Designing a minibinder against RuvB

The target was the bacterial Holliday junction branch migration complex subunit RuvB: MVEEVLYPALEDFALDIVVGKGPAARSIRLDLPRFTLIGATTRTGLLTGPLRDRFGIAFRLDYYSPKELSQIIIRSARILNVDIDVEGALEIARRSRGTPRLANRLLRRVRDWAQVKGDGVIDEDCAAQALSFFEVDSLGLDSVDNRILELLCQQFAGRPVGLSTLSSALSEDPETLEDVYEPYLMQQGLLIRTPKGRQATDRAYDHLGLMRPTGKR

The starting minibinder was: GPPTLRERLRDAIRILRDALRIVEKRGDNEDLAHGLERAIREVEEYLKRAKDEPNGKNILIEINVPPR

This is the structural model for those sequences.
């Protein structure tokens, strides 16, 4: 679900923050020409650069750093009565892809593992072992992420591959691949989009422990 | 008269808190709820240092929410 609302108020109306469907229930006064714009988006930024430059005061809340996510994990652990130290929280955070929802999901999995396989205390080693057991790798890639990279590196031998071809080979919706999986892979330098299609990088080969083929003819 | 910078920041915090209550009540967007909480903290910290100015500036609060 994409949550994006931009409604400039002409007089005393407030900016609405949309949660799924429906407008915010409250109108807040905005002065013209001085106004406050509040918005949330899943796209790259709410505004273009020139429009953003019209604002003298800006608060831009980007995706979460591992440090910020670790604070969320520690708070969630307290609510869940889970014994975790800072290093354990950071280990989970590093593999959470900047996403609080994933961070909390991974915390629950690591908790369950620690209770079964350990003493119920999550430190760095415990988190790393648990996440390895659940096949969440050191970059936070899941099985679909790694299958994308494997297809590009192995089955398609490093050739650029079109989105429809990947969609068919993975039995995944093309919008899901393009909007959910590819952005993180590109951010990590594992995949690039070229005019001829998607292509794995040298870093993807290194991640998978593969040698880039040099004699593919 | 026109509101001061500090009054406008307090109003923004109130709007963010109202939005957070709505999102928390619905329970359907954990990432947005965290984004709203973070926005509230950032604006509150700015408010602690802000001087009361009669000519406020246009204010942007932009919350980037991870896609699903």
């Amino acid at each position: 679900m994409v949550e994006e609302v931009l409604y400039p108020a002409l007089e005393d109306f407030a900016l609405d923050i949309v949660v799924g469907k429906g407008p915010a229930a409250r109108s807040i006064r905005l002065d013209l020409p001085r106004f406050t714009l509040i918005g949330a988006t899943t796209r790259t930024g709410l505004l273009t650069g020139p429009l953003r430059d019209r604002f003298g005061i800006a608060f831009r809340l980007d995706y979460y750093s591992p440090k910020e996510l670790s604070q969320i994990i520690i708070r969630s652990a307290r609510i869940l009565n889970v014994d975790i130290d800072v290093e354990g929280a950071l280990e989970i955070a590093r593999r959470s892809r900047g996403t609080p929802r994933l961070a909390n999901r991974l915390l629950r999995r690591v908790r369950d593992w620690a209770q079964v396989k350990g003493d119920g205390v999550i430190d760095e080693d415990c988190a790393a072992q648990a996440l390895s057991f659940f096949e969440v790798d050191s970059l936070g890639l899941d099985s679909v992420d790694n299958r994308i990279l494997e297809l590009l590196c192995q089955q398609f031998a490093g050739r650029p591959v079109g989105l429809s071809t990947l969609s068919s080979a993975l039995s995944e919706d093309p919008e899901t691949l393009e909007d959910v999986y590819e952005p993180y892979l590109m951010q990590q330098g594992l995949l690039i989009r070229t005019p001829k299609g998607r292509q794995a990088t040298d870093r993807a080969y290194d991640h998978l422990g593969l040698m880039r083929p040099t004699g593919k003819r | 008269g026109p509101p001061t910078l500090r009054e406008r920041l307090r109003d923004a915090i109130r709007i963010l808190r109202d939005a957070l209550r709505i999102v928390e009540k619905r329970g359907d967007n954990e990432d947005l709820a965290h984004g709203l909480e973070r926005a509230i903290r950032e604006v509150e910290e700015y408010l602690k240092r802000a001087k009361d100015e009669p000519n406020g500036k246009n204010i942007l609060i932009e919350i980037n929410v991870p896609p699903r």

All structures here were computed, so every effect on binding is a prediction and not a measurement.

The first variant, D18Y/R26K, changed two residues in the binder's first helix, neither in steady contact with the target. Predicted binding was essentially unchanged, and the starting sequence remained the working design. The new side chains found no lasting partners either, which probably explains the indifference.

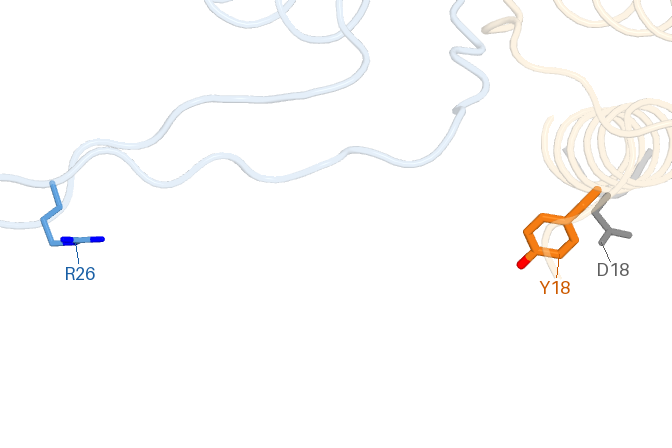
The binder's D18Y swap and target R26, with the old side chain in gray, the new one in orange and the target in blue. Only one of the repeated predictions is pictured each time, with dashes for its possible hydrogen bonds; the text follows the consensus of the predictions, so the two can differ.

D11A/D31E paired a swap away from the interface with one in the second helix, where binder D31 lay against target R101 and hydrogen-bonded to its backbone. The pair was expected to reduce affinity. Glutamate kept those contacts and binder P67 reached target D179, but binder E37 lost its salt bridge to target R75. The longer side chain may have nudged the helix, though D11A could also have contributed.

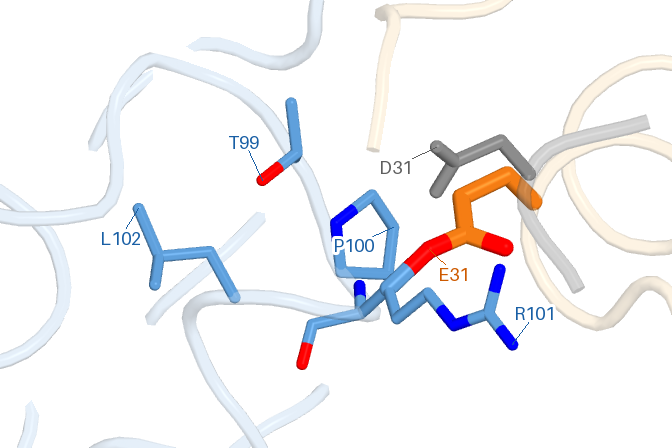
D31E with target T99, P100, R101 and L102.

In the binder's strand, E62I replaced a glutamate that formed salt bridges with target R52 and R60 and touched G45 and L46. The swap was predicted to be neutral and was not kept. Isoleucine rested against target G39 and preserved the backbone hydrogen bonds to F59 and L61, suggesting that strand pairing mattered more here than charge.

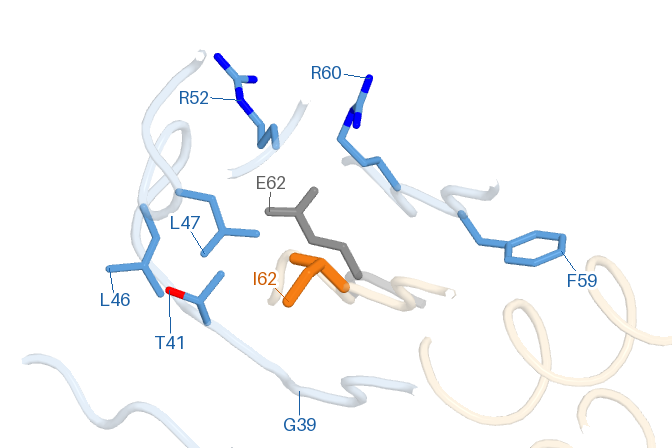
E62I among target G39, L46, R52, F59 and R60.

N55A/K57D altered the loop leading into that strand, where binder N55 grazed target R34 and binder K57 leaned on target G56 and I57. Predicted binding improved, and this became the working design. The local contacts stayed the same, while elsewhere binder A19 met target Y7 and the strand lost a little packing. These shifts do not explain the gain, and neither swap can be credited alone.

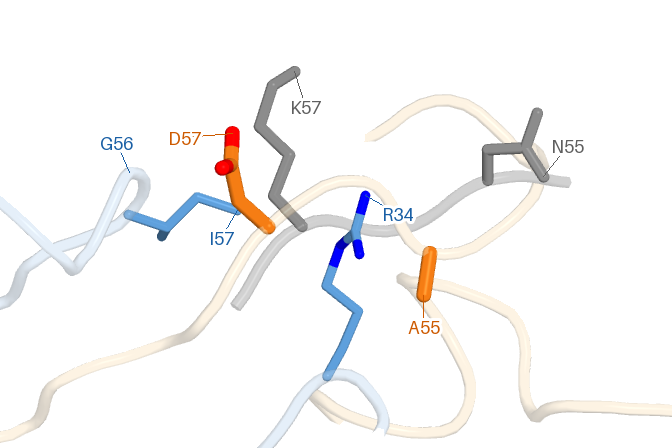
N55A/K57D with target R34, G56 and I57.

Next came E42W/P67H, at a second-helix glutamate touching target L61 and a tail proline touching target V180. It was predicted to diminish binding sharply. Tryptophan still met target L61 and histidine added target T42 and D179, but binder E30 no longer packed against target R101, nor binder D57 against target I57. A bulky ring or a less rigid tail may have disturbed the wider fit.

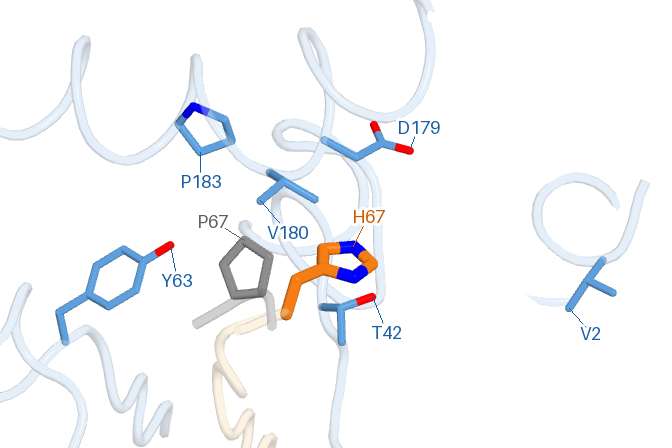
P67H with target T42, Y63, D179 and V180.

N58R/E62F changed the salt-bridging glutamate together with binder N58, which sat against target F35 and F55 and hydrogen-bonded to the F35 backbone. The combination was expected to hurt. Arginine bonded instead to the backbone of target L32 and R54, while phenylalanine traded the salt bridges for packing against target G39, T41, L46 and L47. Since E62I had shed those bridges harmlessly, the lost bond to F35 or the added bulk seemed a likelier cause.

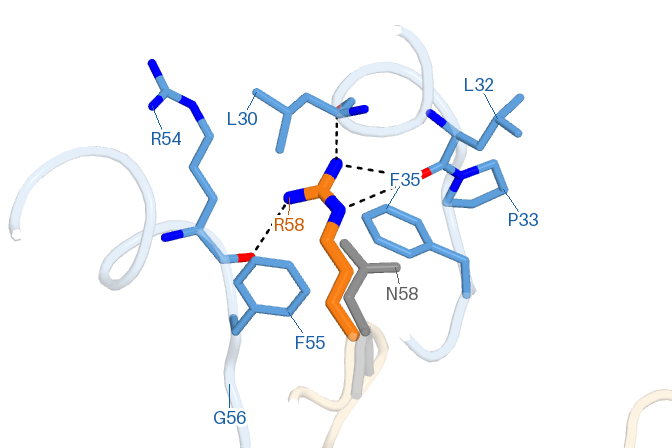
N58R with target L32, F35, R54 and F55.

In N58L/I59Y, the same asparagine changed along with binder I59, which paired with the backbone of target F35 and L37 and tucked against T36 and I57. Predicted binding was greatly reduced, and the binder could no longer be placed reliably. Leucine cannot make a side-chain hydrogen bond, and tyrosine may have been too large for the start of the strand, but there was no trustworthy structure to check either idea against.

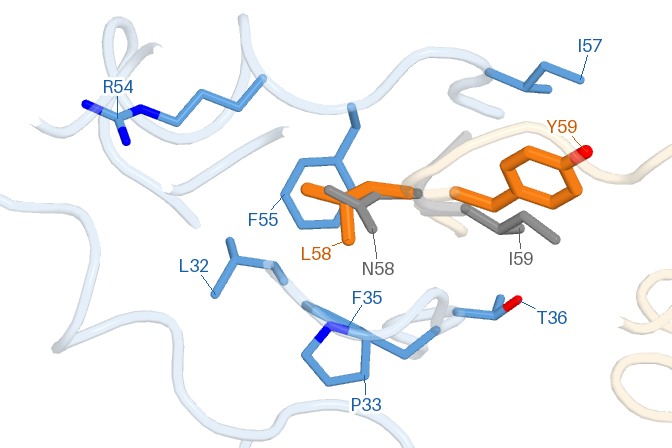
The N58L/I59Y sites with target F35, T36, F55 and I57.

N58S/I63V shortened both that asparagine and binder I63, which touched target A40 and paired with the backbone of G39 and T41. This was predicted to be strongly deleterious, again leaving no dependable binding mode. Serine may have been too short to reach the target's F35 backbone. Every variant that replaced binder N58 lost ground, although each carried a second swap.

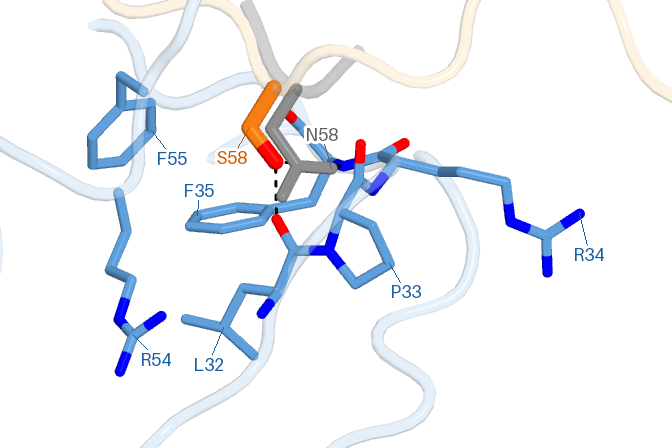
The N58S site with target R34, F35 and F55.

Back in the second helix, D31N/H34Y replaced an aspartate that now formed a salt bridge with target R101 and a histidine lying against target Y64 and P100. The pair was expected to enhance affinity and joined the working design. Asparagine gave up the salt bridge but held the bond to the target's R101 backbone. Tyrosine kept the backbone bond to target Y64, packed against I72 and P100, and added a hydrogen bond to N104. A ring with a polar tip plausibly suited this mixed surface, though the two swaps were never separated.

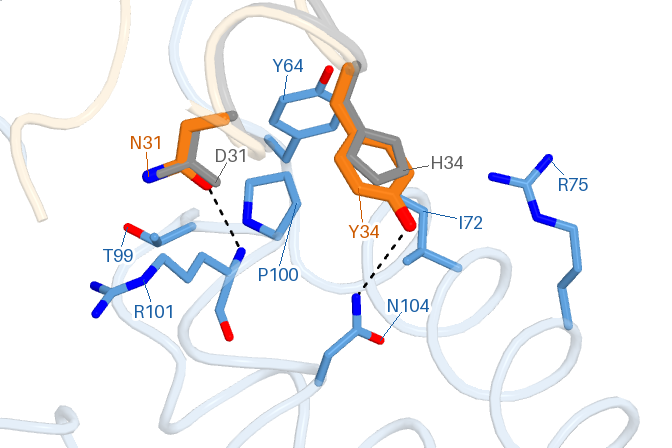
D31N/H34Y with target Y64, I72, P100, R101 and N104.

L60V/E62I combined the earlier swap of the salt-bridging glutamate with a change to binder L60, which nestled among target L37, L47, R52, F55 and A58. Predicted binding was reduced. The backbone pairing survived, but valine fell short of target L47 and R52, and the salt bridges disappeared. Because E62I alone had been neutral in the starting design, an underfilled pocket at position 60 was the likelier cause.

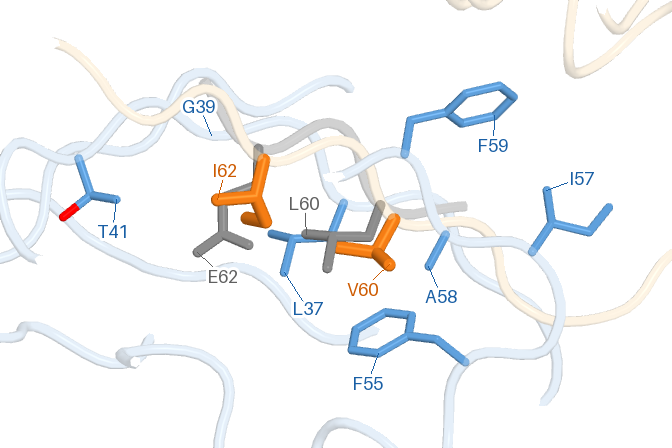
L60V/E62I with target L37, F55, A58 and F59.

E30Y/R68L removed two charges. Binder E30 had touched target R101 and hydrogen-bonded to N104, while binder R68, although near target R97, formed a salt bridge with D142 and lay across V180 and Y181. The variant was expected to reduce affinity substantially. Tyrosine stayed against target R101 without the N104 bond, and leucine made no stable contact, so the loss of polar anchors probably accounted for the drop.

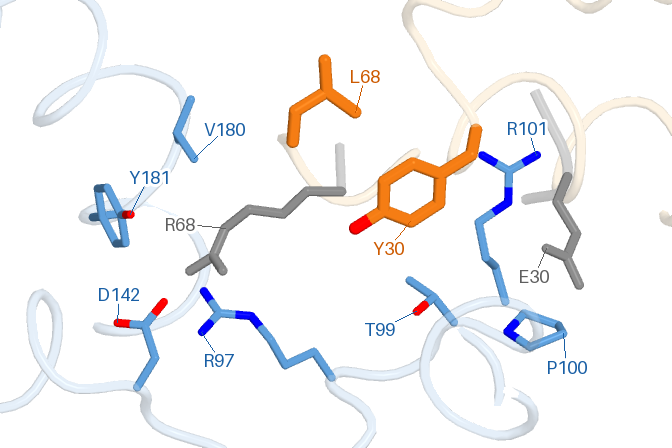
E30Y/R68L with target R97, R101, D142, V180 and Y181.

The single swap V43M lengthened a second-helix residue that rested on target F59. It was predicted to be deleterious. Methionine touched the same ring, and binder L16 regained target I38, so the contacts offered no clear explanation. A compact valine may simply have fitted better than a long, flexible chain.

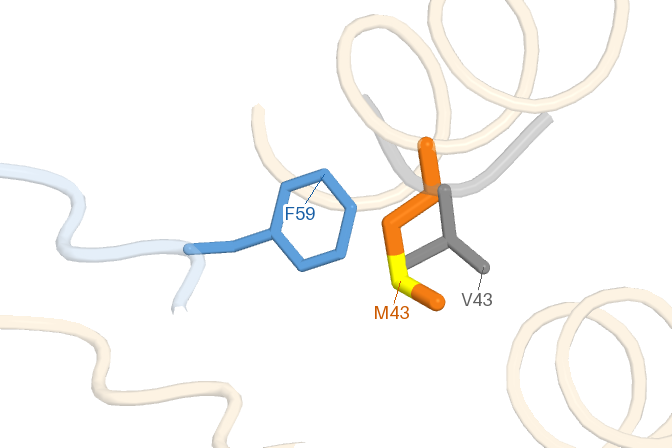
V43M beside target F59.

L9E/V43A changed one residue in each binder helix, both of which contacted target F59. Predicted binding was severely reduced, and no convincing complex emerged. Putting a charge beside the phenylalanine while trimming its other partner probably spoiled a hydrophobic cluster, and may also have loosened the binder's own fold.

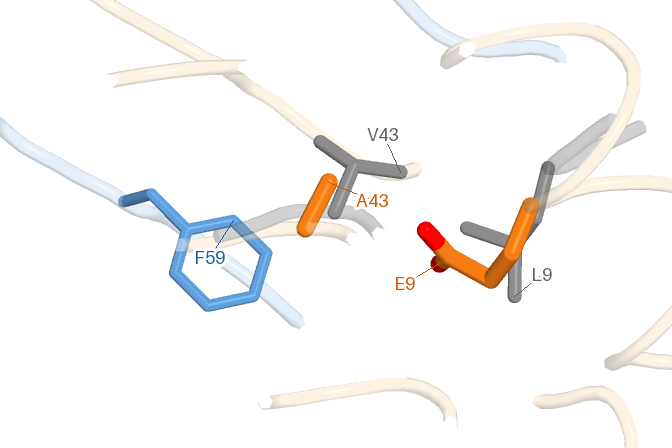
The L9E/V43A sites with target F59.

R38W/A39F put aromatic rings at adjacent helix positions that both touched target L61. Binder R38 also lay against target Y64, bonded to the D62 backbone and formed a salt bridge with E68. The swaps were expected to hurt badly, and the binder's position became uncertain. Tryptophan could not supply arginine's charge, and there may have been no room for a ring in place of alanine.

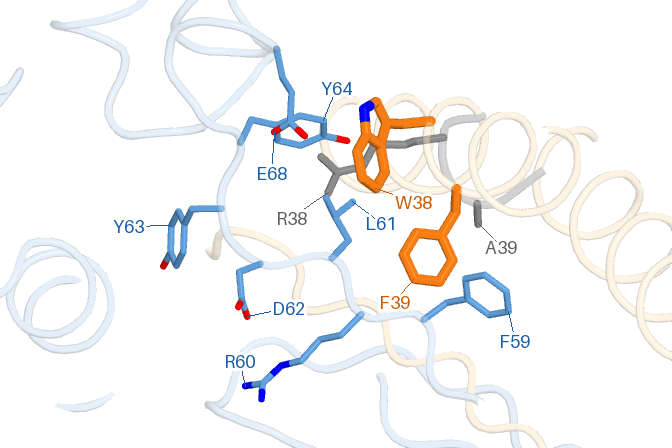
The R38W/A39F sites with target L61, D62, Y64 and E68.

At the far end of the strand, N64F replaced an asparagine that paired with the backbone of target L61 and touched Y63. It was predicted to boost binding and was carried into the working design. Phenylalanine retained those contacts and spread onto target T42, R43, T44 and D62. Here the credit belonged to one swap, whose ring likely filled space between two target loops that asparagine had left open.

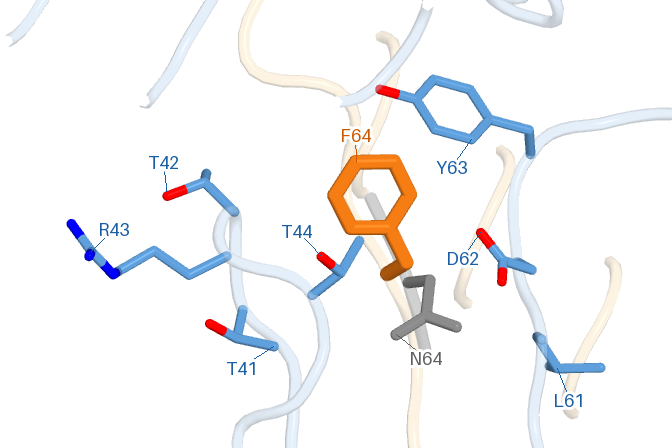
N64F with target T42, R43, T44, D62 and Y63.

R8V/E62Q altered binder R8, which lay along target R34 and hydrogen-bonded to the F35 backbone, and binder E62, still bridged to target R52 and R60. This pair was predicted to diminish binding. Valine only brushed target T36, and glutamine kept just the backbone pairing. Given the earlier tolerance of an uncharged residue at 62, losing the arginine's reach was the more plausible cause.

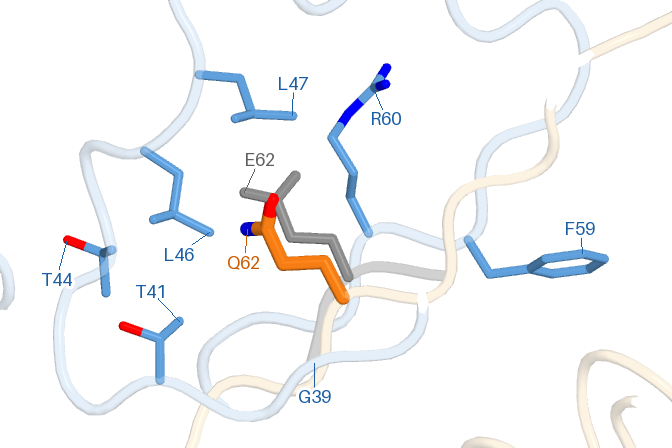
E62Q with target L46, L47, F59 and R60.

N31Y/I61K changed the asparagine bonded to target R101 and a mid-strand isoleucine that paired with target L37 and G39 and packed against I38 and F59. It was expected to reduce affinity greatly, and the model gave no credible placement. Burying lysine among hydrophobic side chains seemed the likeliest problem, though tyrosine may also have crowded position 31.

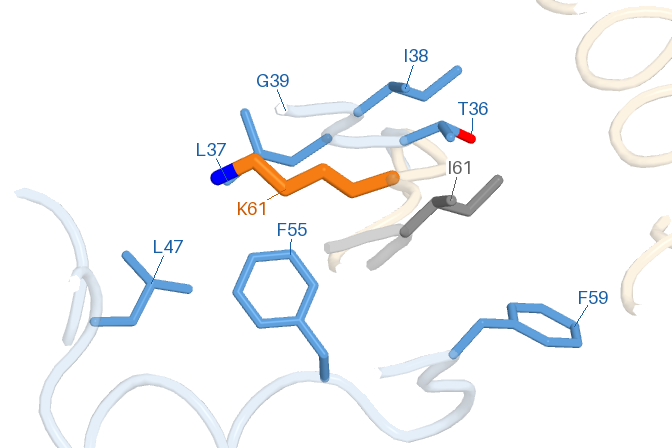
I61K laid onto the earlier design's pose, with target L37, I38, G39 and F59.

In the tail, V65R/P66Y replaced a valine whose backbone paired with target T41 and a proline resting on target T99. The variant was predicted to be highly deleterious. Both new residues kept the old contacts, with arginine adding target A40 and tyrosine adding target Y63, while binder R68 slipped off target V180. The contacts hardly explain so large a fall, though the proline may have helped hold the tail in shape.

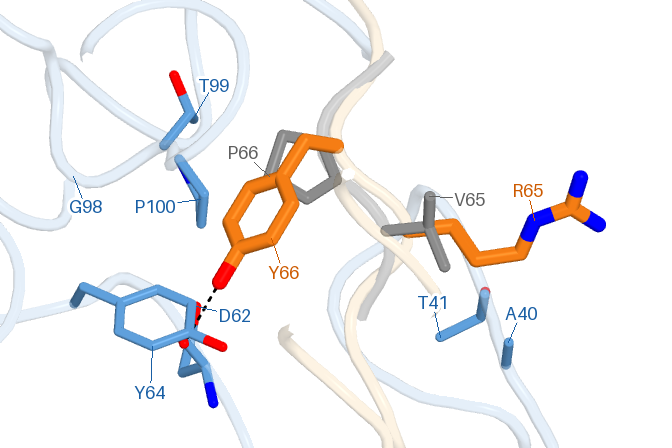
V65R/P66Y with target A40, T41 and T99.

The best design overall carried D31N/H34Y/N55A/K57D/N64F. Its predicted binding was greatly improved over the start, and its interface was modelled with confidence.

Its sequence was: GPPTLRERLRDAIRILRDALRIVEKRGDNENLAYGLERAIREVEEYLKRAKDEPAGDNILIEIFVPPR

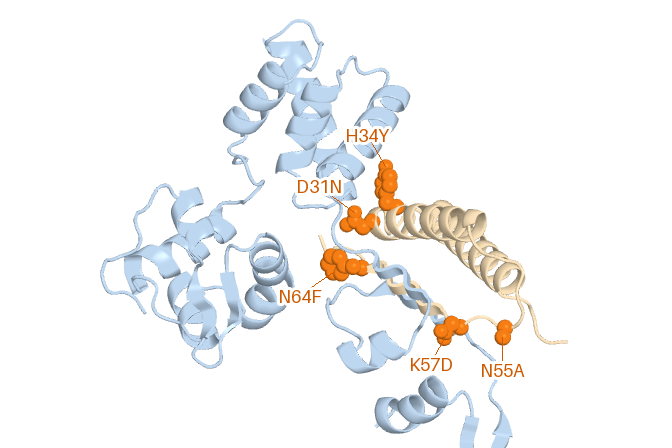
The whole final complex, with the target in pale blue, the binder in pale orange and the side chains that differ from the start as orange spheres.

The predictions favored a binder built around a strand, with binder residues 58 to 65 pairing with target F35 to T41 on one side and G56 to L61 on the other. Along the binder, they favored asparagine at 58, aliphatic side chains at I59, L60, I61 and I63, and phenylalanine at 64. Position 62 tolerated isoleucine in place of its salt-bridging glutamate. In the preceding binder loop, A55 and D57 were favored together, for reasons the contacts did not reveal.

On the binder's helices, the preferred set was a compact V43 and a hydrophobic L9 toward target F59, a small A39, and arginines at 8 and 38 able to reach the target's backbone. Binder E30, N31 and Y34 supplied hydrogen bonds around target R101 and N104, and the tail did best with P66, P67 and an R68 that reached target D142. Most of these preferences came from paired swaps and so remain inferences. The predictions argued against putting charges into the hydrophobic patch around target F59, shortening well-packed strand residues, and trading polar anchors or tail prolines for bulk. Added aromatic rings were favored at binder positions 34 and 64, where they reached new surface while keeping the existing backbone hydrogen bonds.